Q: What is the target, and where does the binder sit?

A: It is an IS110 family transposase from Actinomycetes, possibly just one domain. The binder, an antibody Fv, covers a patch of helices and loops that mixes hydrophobic and charged side chains. Every structure and outcome here comes from computation, with no affinity measured.

Q: The target sequence is: MSMLAELVEVVIGVGTHKHTHTAAVLDARTGAVQDRATVDADPDGYAQLLSLAERRSGLRAWAIEGTGGYGAGLARHLADAGELVVELDRPRRPARRSP

The starting Fv, numbered sequentially along each chain, is: VH: EVQLQESGPSLVKPSQTLSLTCSVTGDFIIAHRWSWIRKFPGNKLEYMGYIDFFGKTSYHPSLKSRISITRDTSKNQYYLQLNSVTTEDTATYYCASNRGQVWGAGTTVTVSS VL: DIVLTQSPATLSVTPGDSVSLSCRASQSVEGNLHWYQQKSHESPRLLIKYASYRNSGIPSRFSGSGSGTDFTLSINSVETEDFGMYFCQQRYRGTTTFGGGTKLEIK

How do they meet?

A: VH F28, I30, F53 and F54 cover a hydrophobic patch around target L4, L7 and L84, while VH R33 and R99 reach the target's A79 to E83 stretch. VL lies over target P43, A47, L50, E54, H77 and D80. Each round is compared with the template, the best design so far.

Q: The first round is VH F28M with VL Y53R. Does it weaken or strengthen the predicted association?

A: It strengthens it, and the pair enters the template. VH M28 rests against target L7, as the phenylalanine did. VL position 53 trades contact with target A47 for a salt bridge to E54. That charge pairing may help, but neither mutation is tested alone.

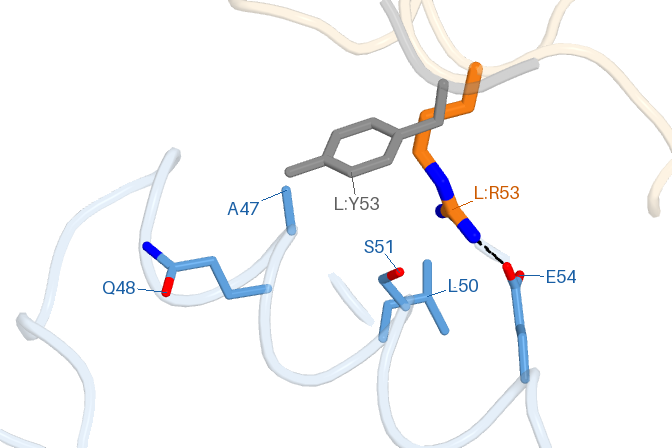
VL Y53R near target A47, L50 and E54, with the old side chain gray, the new one orange and the target's residues blue. Throughout, dashed lines are the polar contacts of just the one model drawn; the description keeps to bonds found in a majority of the models.

Q: Is predicted binding diminished in the VL E30D/Y50F variant?

A: Yes, greatly, and the model cannot place the binder reliably. In the template, VL E30 grazes target P43 and VL Y50 lies against target L50. One mutation shortens an acid and the other removes a hydroxyl, but these contacts do not reveal which matters.

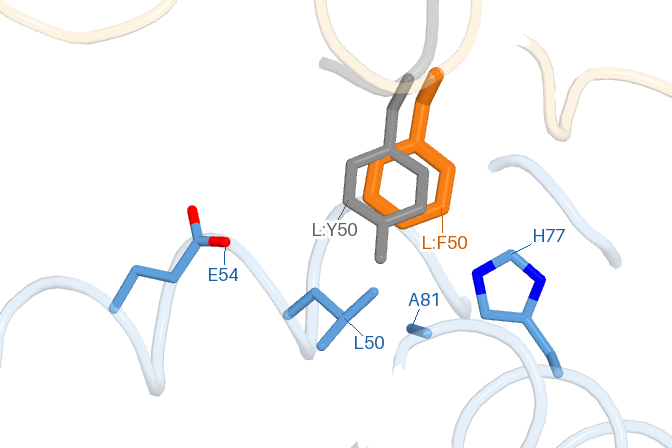
VL Y50F with target L50, E54, H77 and A81.

Q: If VH I30L were adopted, would it be worth keeping?

A: No, predicted binding declines sharply, and the placement becomes uncertain. VH I30 nestles against target M3, L4 and L7. Leucine is similarly hydrophobic but branches farther from the backbone, so shape seems to matter here.

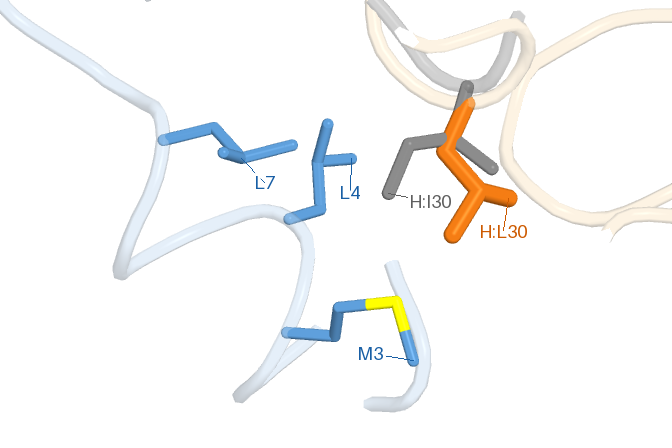
VH I30L laid onto the template's pose, beside target M3, L4 and L7.

Q: Does VH R99M with VL R91P weaken or strengthen the modelled association?

A: It weakens it severely, leaving no dependable pose. VH R99 forms a salt bridge with target E83, which methionine cannot do. VL R91 only brushes target D80, but proline could distort its loop. Either mutation might be responsible.

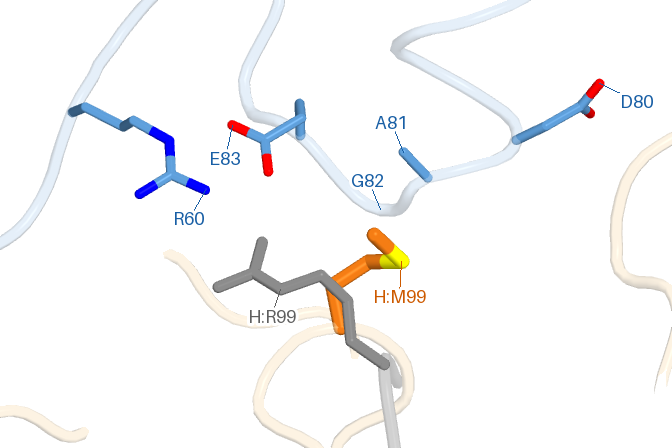
VH R99M laid onto the template's pose, near target R60, A81 and E83.

Q: Is predicted binding diminished by VH N98E with VL V29I?

A: No, it is about the same, so the template stays. VH N98 skims target D80, A81 and G82, and the glutamate skims only G82. Neither side chain at VL 29 has a steady target contact, so little changes directly at the interface.

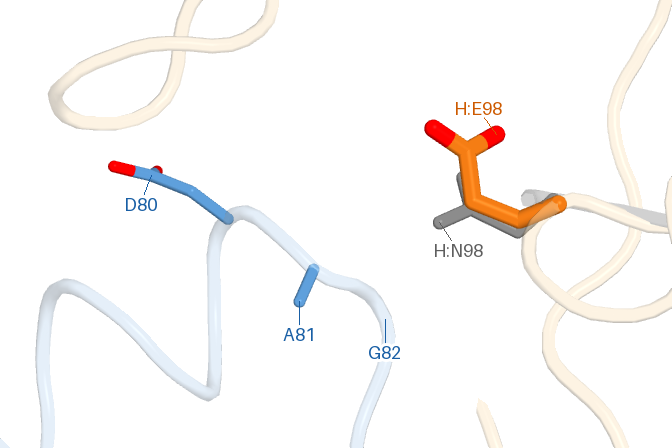
VH N98E with target D80, A81 and G82.

Q: Would VL G31I be worth keeping?

A: Yes, predicted binding improves, and it joins the template. Glycine makes no lasting contact, whereas isoleucine settles against target P43, plausibly covering exposed nonpolar surface. Other contacts shift too: VH F53 reaches target L59, VH I30 leaves target L7, and VH R99 replaces VL R53 as the partner of target E54.

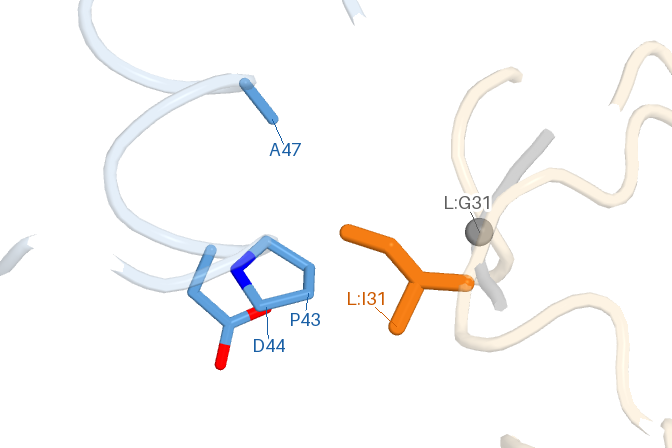
VL G31I with target P43, D44 and A47.

Q: Does VH I30Y weaken or strengthen the predicted association?

A: It weakens it greatly, and no trustworthy pose emerges. VH I30 sits against target L4 in this template, and a large ring may not fit there. Together with the leucine result, this suggests a preference for isoleucine's compact branching.

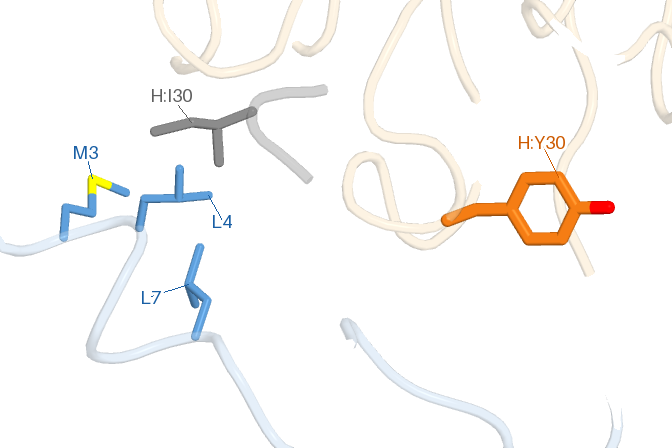
VH I30Y laid onto the template's pose, beside target M3, L4 and L7.

Q: Is computed binding diminished in the VH R99Y variant?

A: No, it is essentially unchanged, and the template keeps arginine. Tyrosine retains contact with target A81 but gives up the hydrogen bond to its backbone and the salt bridges to target E54 and E83. It also removes a positive charge near target R60, which may offset those losses.

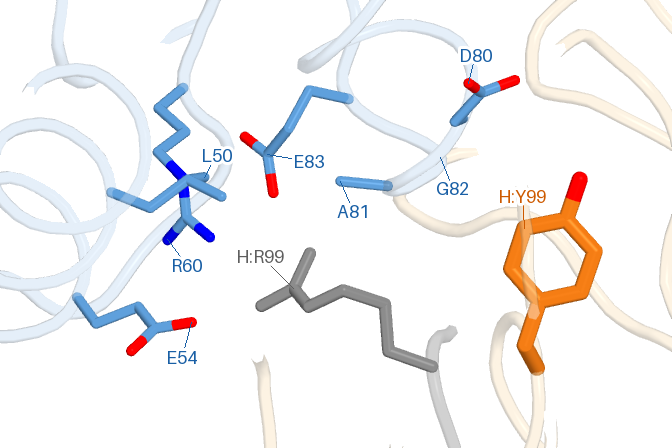
VH R99Y with target E54, R60, A81 and E83.

Q: Would VL R91L be worth keeping?

A: Not especially; predicted binding barely changes, so it is left out. Leucine leans on target D80, which the arginine only grazes. The positive charge appears dispensable, and extra nonpolar contact with an acidic residue seems to bring little.

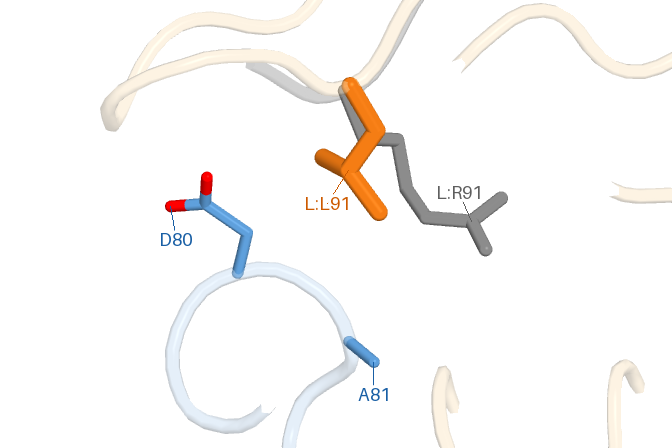
VL R91L with target D80 and A81.

Q: Does VH I30A/F53S weaken or strengthen the modelled association?

A: It weakens it drastically, and the model finds no convincing placement. VH I30 covers target L4, while VH F53 spans target L4, L59, E83 and L84. Shrinking both probably strips away much of the hydrophobic contact, though their shares cannot be separated.

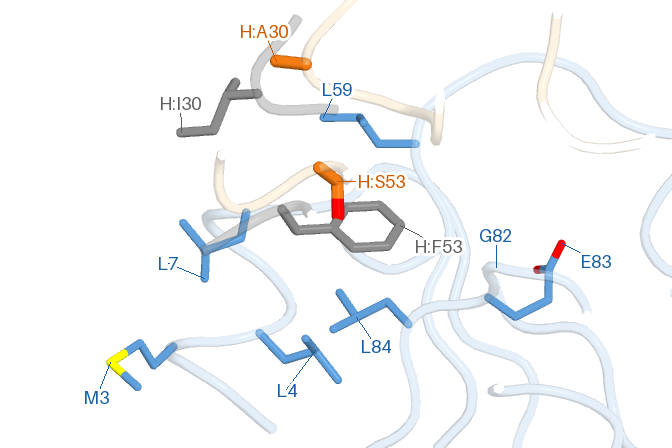
VH I30A/F53S with target L4, L7, L59 and L84.

Q: Is predicted binding diminished by VH R33T with VL Y92R?

A: Yes, by a wide margin, with the pose left unresolved. VH R33 hydrogen-bonds to the backbone of target A79 and lies against G82, a reach threonine probably lacks. VL Y92 only skims target D80, but its replacement could also contribute.

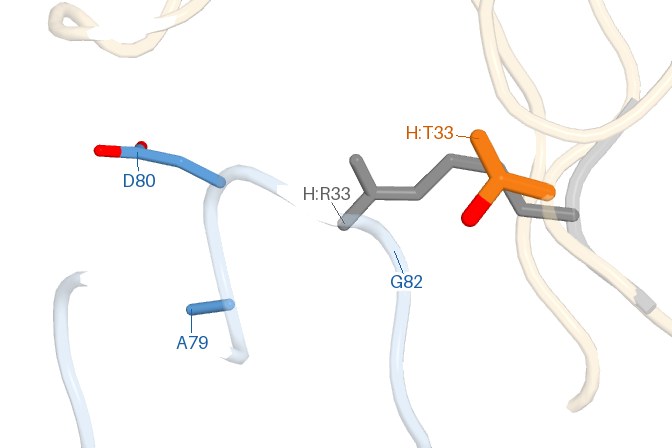
VH R33T laid onto the template's pose, near target A79, D80 and G82.

Q: Would VH F54R be worth keeping?

A: No, predicted binding declines. The phenylalanine rests on target L4 and L84, whereas arginine contacts target M1 instead, and VH I30 also loses L4. A charged side chain seems a poor substitute for a ring over these leucines.

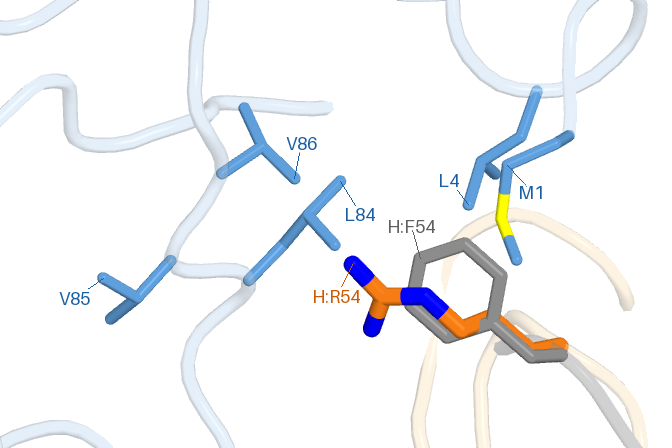
VH F54R with target M1, L4 and L84.

Q: Does VH R33F/F54W weaken or strengthen the predicted association?

A: It weakens it greatly, and the binder's position becomes unreliable. Phenylalanine at VH 33 cannot supply the hydrogen bond to target A79, and tryptophan at VH 54 may crowd target L4 and L84. Both variants that replace VH R33 fare badly, but each carries another mutation.

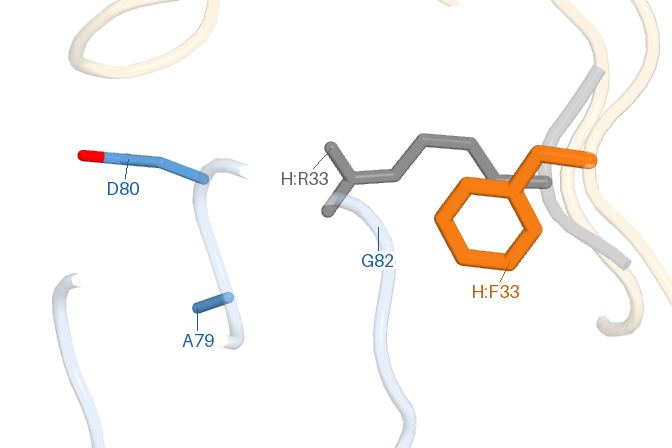
VH R33F with target A79, D80 and G82.

Q: Is modelled binding diminished in the VL I31F/R91Y variant?

A: Yes, it is diminished. VL F31 keeps target P43 and adds D44, VL Y91 lies against target D80 and A81, and VL R53 gains a salt bridge to target D44. These added contacts do not explain the decline, though burying acidic groups under rings could carry a cost.

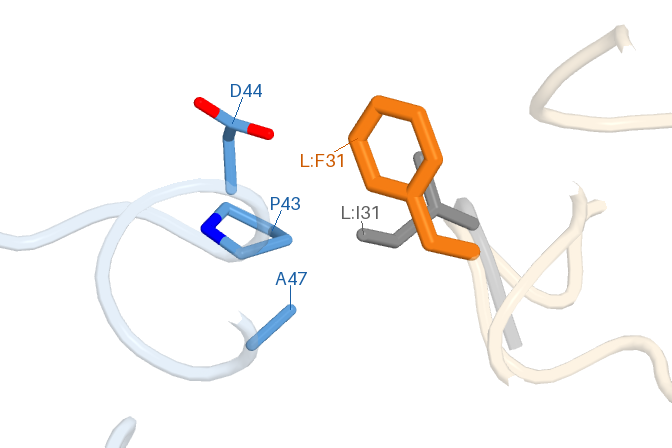
VL I31F with target P43, D44 and A47.

Q: Would VH N98E on its own be worth keeping?

A: Yes, predicted binding improves, and it enters the template. The glutamate only brushes target A81 and G82, where asparagine rests against G82, so the benefit looks indirect. VH D27 gains contact with target S57 and a hydrogen bond to the G58 backbone, and VH I30 regains target L7. Meanwhile VH M28 leaves target L7, VH F53 leaves L4, and VH R99 releases E54.

The earlier neutral round with this mutation included VL V29I and lacked VL G31I, so either difference could matter.

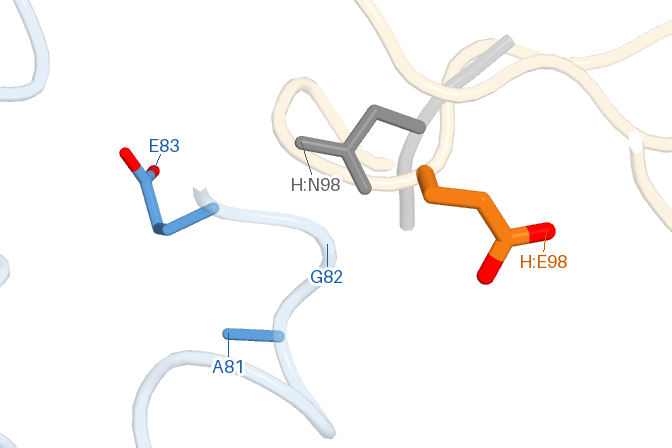
VH N98E with target A81, G82 and E83.

Q: Does VH F53G weaken or strengthen the predicted association?

A: It weakens it greatly. The ring covers target L59, G82, E83 and L84, while glycine merely grazes target L4. VH D27 loses its hold on target S57 and G58, and VH I30 loses target L59. A new salt bridge from VL R53 to target D44 does not compensate, suggesting that the ring anchors this region.

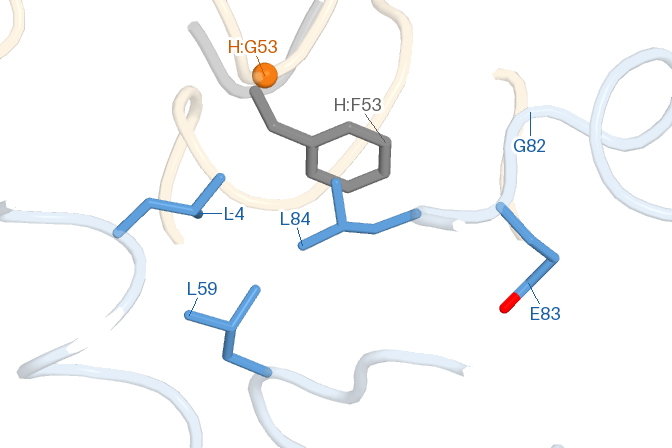
VH F53G with target L4, L59, E83 and L84.

Q: Is predicted binding diminished in the VH R99Q variant?

A: Yes, it drops. In this template, arginine hydrogen-bonds to the backbone of target R56 and G58 and lies along R60 despite their like charges. Glutamine bonds to target E83 instead, and the VH D27 contacts disappear. Losing the hold on that loop may explain it; tyrosine is tolerated in an earlier template where arginine has other partners.

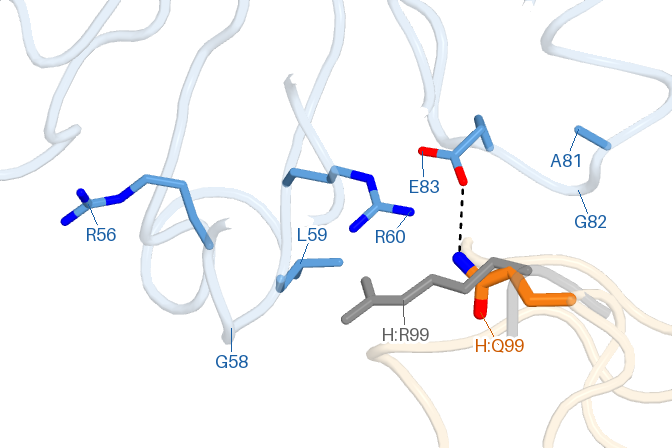
VH R99Q with target R56, G58, R60 and E83.

Q: Which design comes out best overall?

A: The one carrying VH F28M/N98E and VL G31I/Y53R. It is predicted to bind far better than the start, with a confidently modelled interface.

Its sequence is: VH: EVQLQESGPSLVKPSQTLSLTCSVTGDMIIAHRWSWIRKFPGNKLEYMGYIDFFGKTSYHPSLKSRISITRDTSKNQYYLQLNSVTTEDTATYYCASERGQVWGAGTTVTVSS VL: DIVLTQSPATLSVTPGDSVSLSCRASQSVEINLHWYQQKSHESPRLLIKYASRRNSGIPSRFSGSGSGTDFTLSINSVETEDFGMYFCQQRYRGTTTFGGGTKLEIK

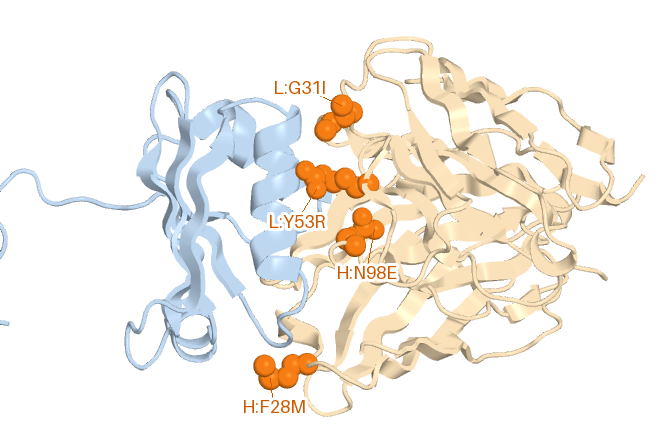
The whole final complex, with the target pale blue, the binder pale orange and the side chains that differ from the start as orange spheres.

Q: What does this target want from a binder?

A: The predictions favor hydrophobic cover over target L4, L7, L59 and L84, supplied by isoleucine at VH 30 and phenylalanines at VH 53 and 54. They also favor isoleucine at VL 31 against target P43, and glutamate at VH 98 in that setting.

Around these, the favored design bonds to exposed target backbone: VH D27 to G58, VH R99 to R56 and G58, and VH R33 to A79. VL K49 pairs with target E54, VL Y50 covers target A47, L50 and H77, and the backbone of VL R93 and G94 holds target D80. Of these positions, only VH 99 is tested alone.

The predictions disfavor leucine or tyrosine at VH 30, glycine at VH 53, arginine at VH 54 and glutamine at VH 99. Replacing VH R33 or adding rings at both VL 31 and 91 also looks risky, although that evidence comes from paired mutations.